# Nanobody variants against the toxin RelE

The nanobody covers a largely helical surface of RelE, an addiction module toxin from Atopobiaceae, where alanine, valine and leucine side chains lie among charged, mostly acidic residues.

Target sequence: MAYDVTYTEPAELDKERIVAYLVLEKQSRQAAERFLADVDHVVENLANMPKTYSAVTDGRAAEAGYRKAGFSSYVALYRVLDKTVEIDRIFHAKQDYARLL

Starting nanobody: QLQLVESGGGLVQAGGSMRLSCAASGTISFDTMGWHRQAPGKQRELVARIGFYRIYYDDSVKGRFTISRDNTKNTVYLQMNSLKVEDTAVYYCAAISYRIYGGRYGVQAYWGQGTQVTVSS

Structure prediction before any mutation:
Amino acid sequence: MAYDVTYTEPAELDKERIVAYLVLEKQSRQAAERFLADVDHVVENLANMPKTYSAVTDGRAAEAGYRKAGFSSYVALYRVLDKTVEIDRIFHAKQDYARLL
Amino acid sequence: QLQLVESGGGLVQAGGSMRLSCAASGTISFDTMGWHRQAPGKQRELVARIGFYRIYYDDSVKGRFTISRDNTKNTVYLQMNSLKVEDTAVYYCAAISYRIYGGRYGVQAYWGQGTQVTVSS
Repeated sequence: MAYDVTYTEPAELDKERIVAYLVLEKQSRQAAERFLADVDHVVENLANMPKTYSAVTDGRAAEAGYRKAGFSSYVALYRVLDKTVEIDRIFHAKQDYARLL
Repeated sequence: QLQLVESGGGLVQAGGSMRLSCAASGTISFDTMGWHRQAPGKQRELVARIGFYRIYYDDSVKGRFTISRDNTKNTVYLQMNSLKVEDTAVYYCAAISYRIYGGRYGVQAYWGQGTQVTVSS
């Protein structure tokens, strides 16, 4: 059985902000469409293999059981719960995600 | 054909207020709407954006400008208070819709033609 993958409200907002930045400010519809396709690919992987990406190793995020899925220049921060995967944040890979929680 | 039409611009004295409106023709529902501006000799820059979950403001306008939208009219507003000469620019409305066509994403973005805002000292 595949896991149900859900987004938190902050994660939905992160996705919305990134798409708007790419299409309006960077004026690249192609980059925005690629970002959305990449997110869907990550979601598919998480539904089938929720522990395929690395666990966070430091700090409160590691203690809370967070994992990180990197794609392109972005990271999805998520947790594996009973039969579900919860995506909590999506951000640029250079950000300090420990401070975004 | 879908168009974004800005209105409400004009001349205002520093310290004054002005409200911009942007209405979309047609029936497309937008996921994100916002305002950008371009001052003479400068690049177009983001002023404010409103999506489903969050509002963004540029630091130069926080506390002075308020963005809002009326989804029933496909309209976005920018209330501009405590206007400064530095706010003088052409203000452009922008909108984004995300659609899935046969399992692939289509991102569509639209710009208005702009409305001039001039703040005099």

All structures and changes in binding described here come from computation, and none has been checked by experiment. Residues are numbered sequentially along each chain, without an antibody numbering scheme. Every swap is made in the binder, on the running best.

## Isoleucine 96 to leucine

Ile96 in CDR3 rests against target Ala20, Val23 and Leu24. Can its isomer stand in?

The variant is predicted to bind more weakly and yields no reliable pose. This hydrophobic patch may need isoleucine's particular branching.

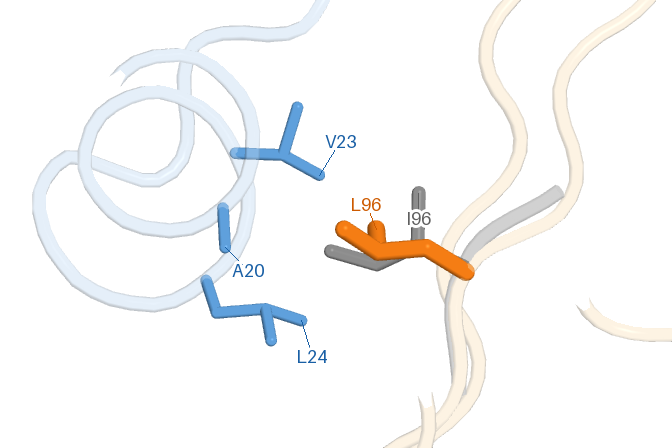
Isoleucine 96 to leucine, with the old side chain gray, the new one orange, and target Ala20, Val23 and Leu24 blue. These views use one predicted model apiece and draw its polar contacts as dashes; the text follows the consensus of the predictions, so the two can differ.

## Glycine 106 to isoleucine

Gly106 in CDR3 only grazes target Glu33. What does adding a side chain do?

Computed binding goes up sharply, and this becomes the running best. Ile106 also just grazes Glu33, so contacts do not explain the gain; it may stiffen the loop.

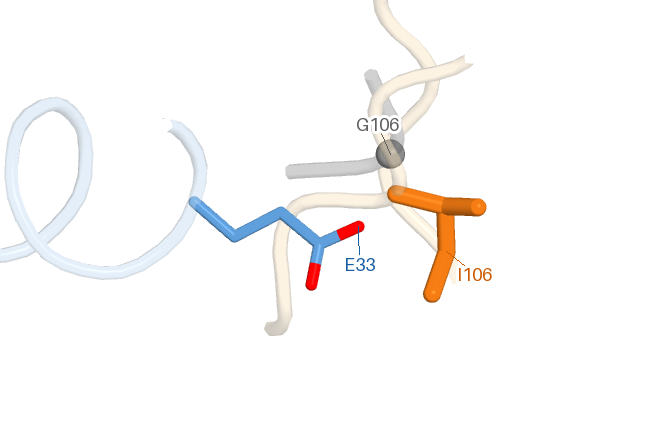
Glycine 106 to isoleucine, beside target Glu33.

## Glutamine 108 to aspartate

Gln108 in CDR3 brushes target Arg29. Does a negative charge matter here?

Predicted binding is about the same, so Gln108 stays. Asp108 forms a salt bridge with Arg29, perhaps offset by the cost of shedding water.

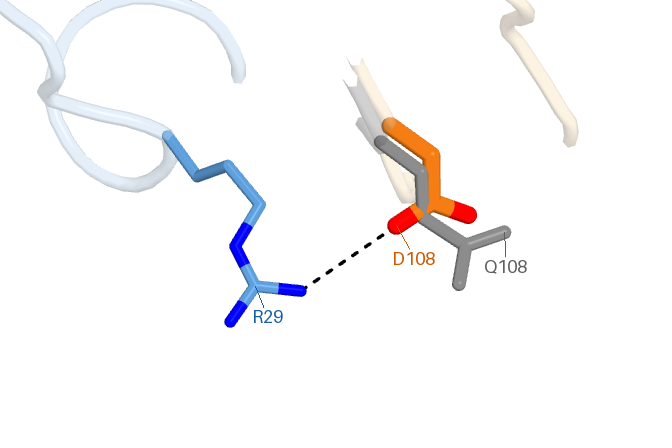
Glutamine 108 to aspartate, beside target Arg29.

## Arginine 49 to tyrosine, tyrosine 105 to arginine

Arg49 in CDR2 skims target Leu13, Glu16, Arg17 and Ala20. Tyr105 in CDR3 lies against target Glu33, Leu36, Ala37 and Asp40, hydrogen-bonding to the last. Can they trade side chains?

The pair is predicted to destabilize the complex greatly, and no dependable pose emerges. Lost Tyr105 packing is a plausible cause, though neither swap is isolated.

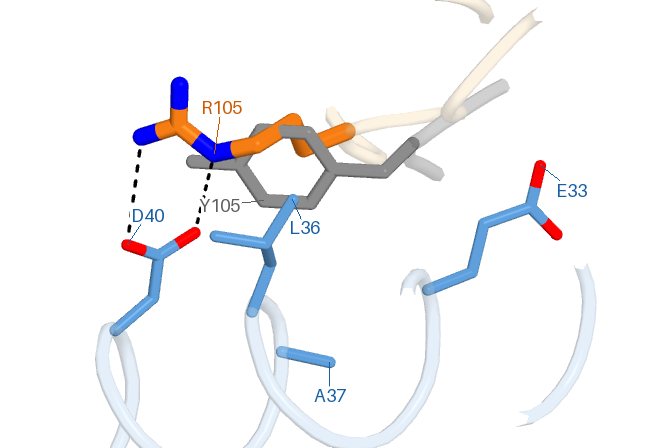
Tyrosine 105 to arginine, with target Glu33, Leu36, Ala37 and Asp40.

## Isoleucine 106 to leucine, tyrosine 110 to asparagine

In CDR3, Ile106 hardly reaches target Glu33, and Tyr110 hardly reaches target Leu24. Do such peripheral positions count?

Together the swaps are computed to be unfavorable. Both contacts remain marginal, so the cause may lie in the loop's own shape.

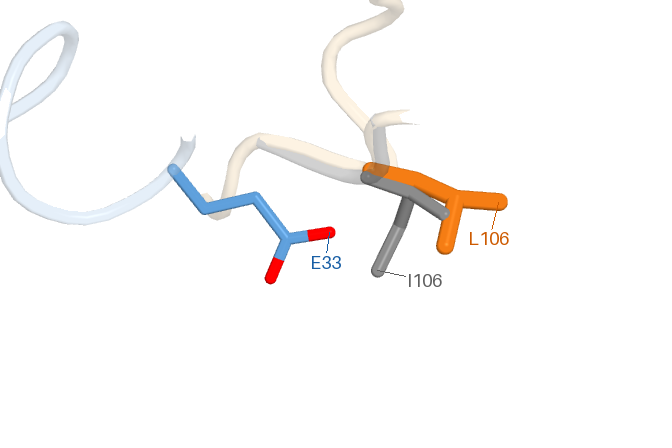
Isoleucine 106 to leucine, near target Glu33.

## Tyrosine 105 to phenylalanine, valine 107 to asparagine

Tyr105 hydrogen-bonds to target Asp40. Val107 in CDR3 nestles against target Val23, Ala32 and Glu33, with a backbone hydrogen bond to Glu33. What if one loses polarity and the other gains it?

Computed binding goes down steeply, leaving the pose uncertain. Removing the hydroxyl, placing an amide against nonpolar neighbors, or both could be responsible.

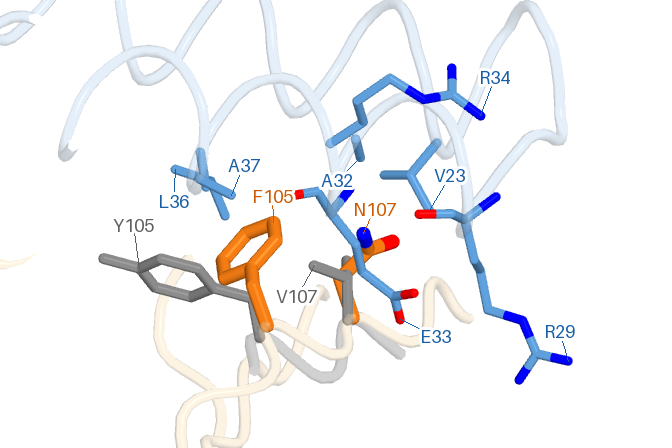
Tyrosine 105 to phenylalanine and valine 107 to asparagine, overlaid on the earlier pose near target Val23, Ala32, Glu33 and Leu36.

## Arginine 54 to tyrosine, valine 107 to tryptophan

Arg54 in CDR2 contacts target Glu9, Glu12 and Leu13 and forms salt bridges with Glu12 and Glu16. Val107 sits against target Val23, Ala32 and Glu33. How do two aromatic rings fare?

This variant is predicted to bind far more weakly and cannot be placed reliably. Tryptophan may be too large for valine's niche, although the arginine's charge is lost too.

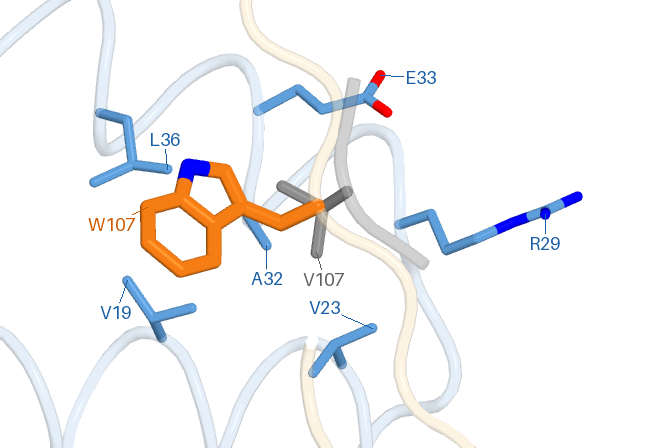
Valine 107 to tryptophan, overlaid on the earlier pose near target Val19, Val23, Ala32 and Glu33.

## Alanine 109 to leucine

Ala109 in CDR3 touches target Val23. What does more hydrophobic bulk do?

It is predicted to impair binding severely. Leu109 still meets Val23 and some contacts appear elsewhere, but binder Arg54 loses its packing on target Glu9 and Glu12 and its salt bridge to Glu16. The larger side chain may shift the whole nanobody.

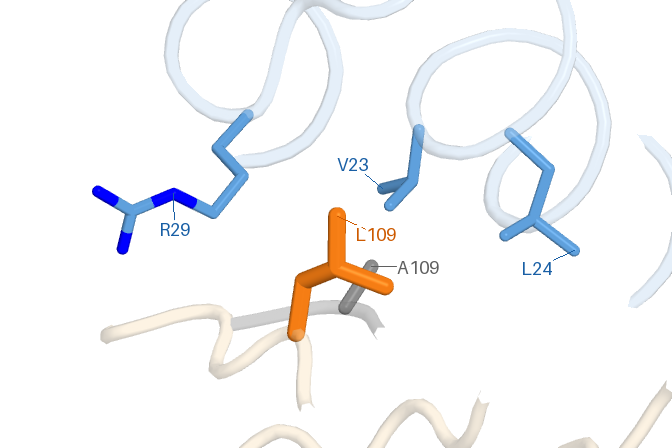
Alanine 109 to leucine, with target Val23, Leu24 and Arg29.

## Arginine 49 to tryptophan

Arg49 makes only glancing contact with target Leu13, Glu16, Arg17 and Ala20. How does a broad ring compare?

The swap is computed to be unfavorable, even though Trp49 packs against target Glu16, Arg17 and Ala20, and binder Tyr56 now meets Arg17. These added contacts do not explain the loss.

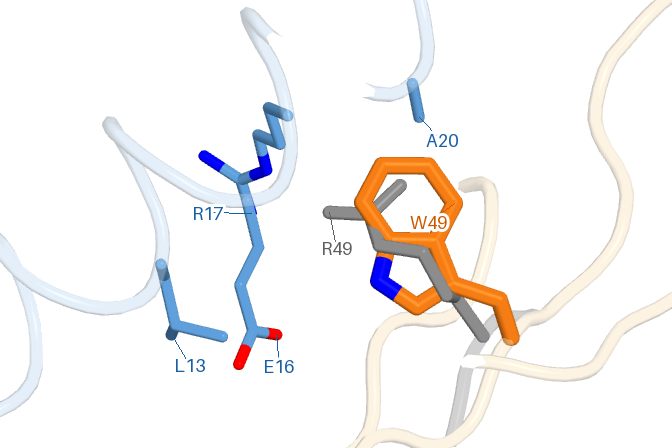
Arginine 49 to tryptophan, with target Leu13, Glu16, Arg17 and Ala20.

## Arginine 54 to leucine, tyrosine 110 to tryptophan

Arg54 pairs with target Glu12 and Glu16, while Tyr110 brushes target Leu24. What happens when both become more hydrophobic?

The variant is predicted to bind more tightly and becomes the running best. Leu54 gives up the salt bridges but keeps the packing on target Glu9, Glu12 and Leu13, and Trp110 only brushes Leu24. Packing may matter more than charge at position 54, but either swap could supply the gain.

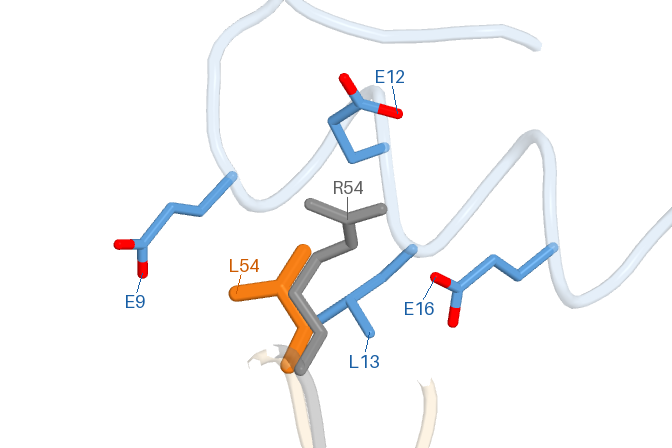
Arginine 54 to leucine, with target Glu9, Glu12, Leu13 and Glu16.

## Threonine 32 to lysine, tyrosine 105 to asparagine

Thr32 in CDR1 touches target Glu16, and Tyr105 spans target Glu33, Leu36, Ala37 and Asp40. Do a positive charge and a small amide suit these acidic surroundings?

Computed binding drops heavily, with no trustworthy pose. Asparagine probably cannot replace the ring's packing, though Lys32 may contribute.

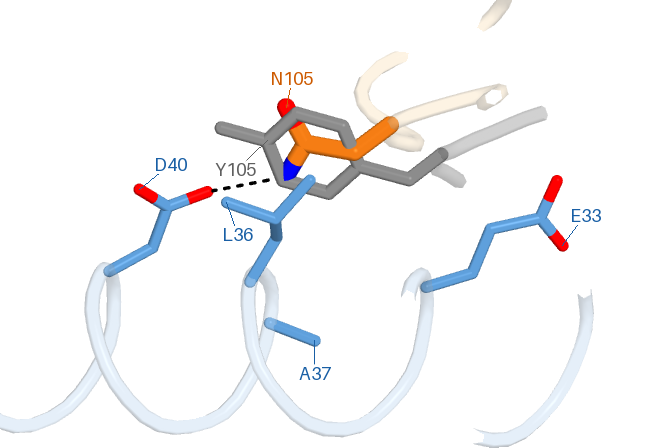
Tyrosine 105 to asparagine, with target Glu33, Leu36, Ala37 and Asp40.

## Tyrosine 56 to aspartate, tyrosine 98 to methionine

Tyr56 in CDR2 grazes target Leu13, and Tyr98 in CDR3 leans on target Val19 and Leu36. What follows from replacing both rings?

The pair is predicted to stabilize the complex and is carried forward. Asp56 forms a salt bridge with target Arg17, and Met98 packs against Leu36. Elsewhere, binder Arg49 gains a salt bridge to target Glu25, while binder Thr32 and Leu54 lose some packing. The new charge pairs or methionine's flexible fit might be responsible.

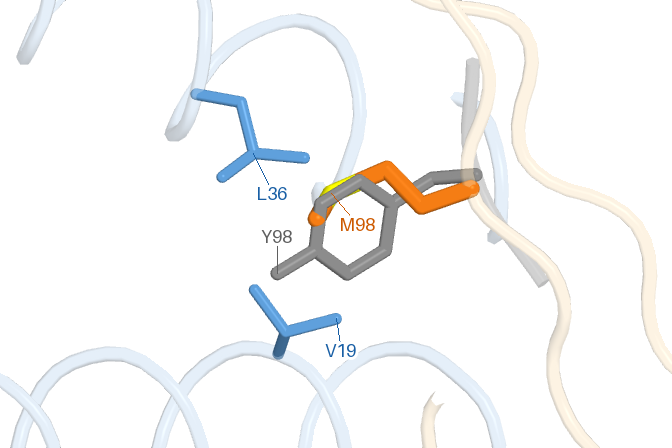
Tyrosine 98 to methionine, with target Val19 and Leu36.

## Tyrosine 53 to lysine

Tyr53 in CDR2 covers target Glu9, Glu12, Leu13 and Glu16, with a backbone hydrogen bond to Glu16. Does lysine suit this acidic patch?

The swap is predicted to impair binding. Lys53 makes a salt bridge with Glu12, but the ring's packing disappears, as does binder Phe52's backbone hydrogen bond to Glu16. The charge pair may pull the loop into a poorer position.

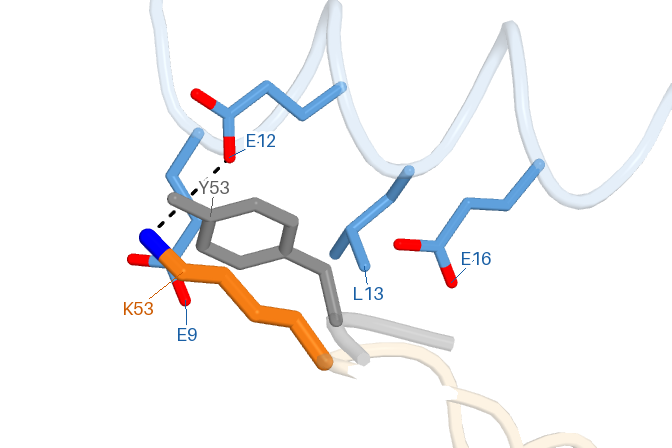
Tyrosine 53 to lysine, with target Glu9, Glu12, Leu13 and Glu16.

## Leucine 54 to isoleucine

Leu54 now lies against target Leu13, Glu16 and Arg17, with a backbone hydrogen bond to Glu16. Does branching matter here?

Computed binding holds about level, and Leu54 stays. Ile54 makes the same contacts, suggesting that this spot accepts either shape.

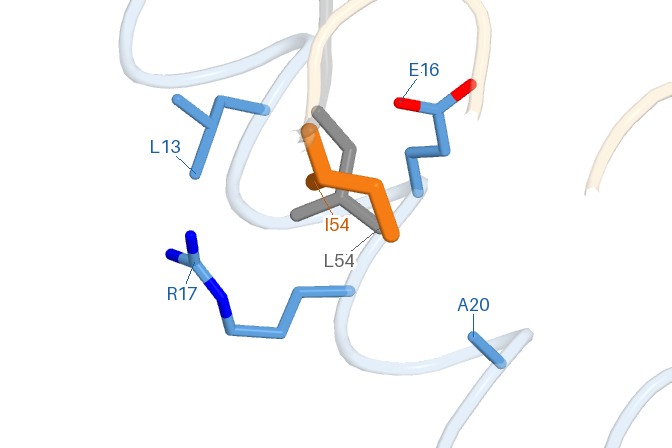
Leucine 54 to isoleucine, with target Leu13, Glu16, Arg17 and Ala20.

## Tyrosine 53 to glutamate

Tyr53 sits among target Glu9, Glu12, Leu13 and Glu16. What does another acid do there?

Predicted binding hardly changes, and Tyr53 is kept. Glu53 makes no lasting contact, but binder Leu54 picks up target Glu9 and Glu12, which may compensate for the missing ring.

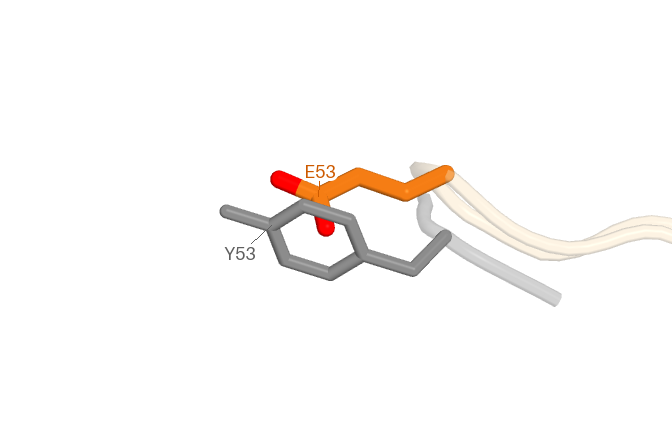
Tyrosine 53 to glutamate, with the old binder overlaid on the new pose and no target residue near enough to draw.

## Isoleucine 106 to histidine

Ile106 has only faint contact with target Glu33. Can a polar ring take its place?

The swap is computed to be roughly neutral and is not kept. His106 is equally peripheral, so the earlier gain may owe more to replacing glycine than to hydrophobicity.

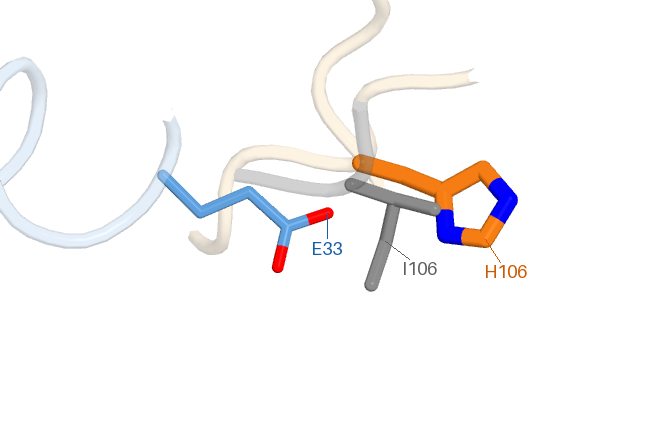
Isoleucine 106 to histidine, near target Glu33.

## Arginine 49 to valine, tyrosine 53 to tryptophan

Arg49 touches target Ala20 and pairs with Glu25, but lies near the like charge of Arg17. Tyr53 covers the patch around target Leu13. What if one shrinks and the other grows?

Computed binding is essentially unchanged, so the running best stands. Val49 scarcely reaches Ala20, Trp53 keeps most of tyrosine's contacts, and binder His36 gains a hydrogen bond to target Glu25. Losing both an attraction and a repulsion may even out.

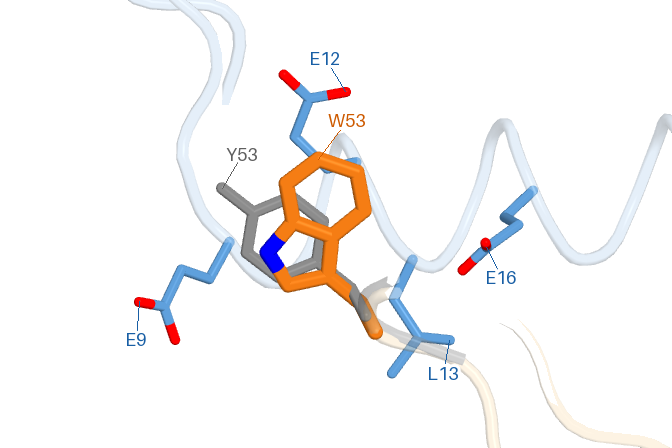
Tyrosine 53 to tryptophan, with target Glu9, Glu12, Leu13 and Glu16.

## Aspartate 56 to tyrosine

Asp56 forms a salt bridge with target Arg17. What does restoring tyrosine do while Met98 remains?

The variant is predicted to bind about as tightly, and Asp56 is retained. Tyr56 merely grazes target Leu13, and the salt bridges to target Arg17 and Glu25 are gone. This suggests that Met98 supplies most of that pair's gain.

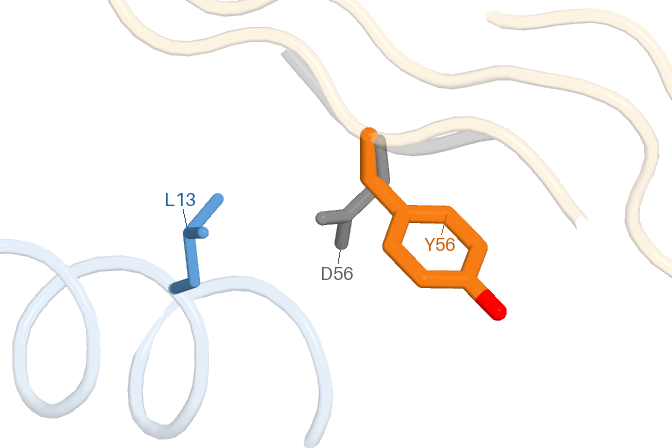
Aspartate 56 to tyrosine near target Leu13, with the old binder overlaid on the new pose.

## The overall best and what the predictions favor

The best design carries glycine 106 to isoleucine, arginine 54 to leucine, tyrosine 110 to tryptophan, tyrosine 56 to aspartate and tyrosine 98 to methionine. It is predicted to bind far more tightly than the start, with a confidently modelled interface.

Final nanobody: QLQLVESGGGLVQAGGSMRLSCAASGTISFDTMGWHRQAPGKQRELVARIGFYLIDYDDSVKGRFTISRDNTKNTVYLQMNSLKVEDTAVYYCAAISMRIYGGRYIVQAWWGQGTQVTVSS

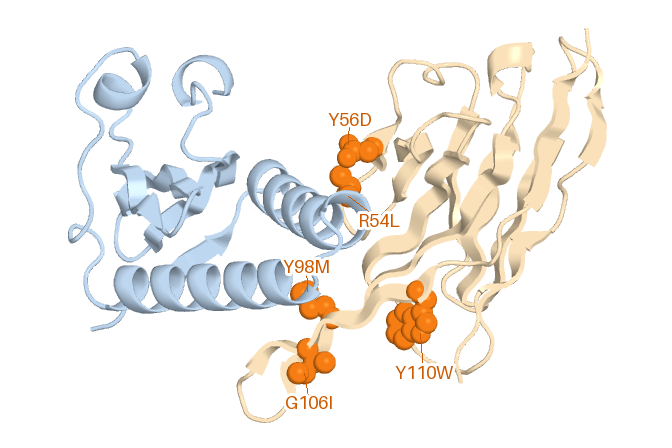
The final complex, with the target pale blue, the binder pale orange and side chains that differ from the start as orange spheres.

The predictions favor a closely fitted, hydrophobic CDR3. Binder Ile96 covers target Ala20, Val23 and Leu24, with binder Ala94 and framework Trp111 also on Leu24. Binder Met98 and Tyr105 meet target Leu36, and the tyrosine hydrogen-bonds to Asp40. Position 109 does better small, and position 106 with isoleucine or histidine than with glycine. Tyr105 and the compact Val107 appear worth preserving, though both are changed only in paired swaps.

In CDR2, leucine or isoleucine suits position 54, while position 56 accepts aspartate or tyrosine. The predictions argue against leucine at 96 or 109, tryptophan at 49 and lysine at 53. Although this target surface is rich in charge, an added salt bridge is no assurance of tighter computed binding.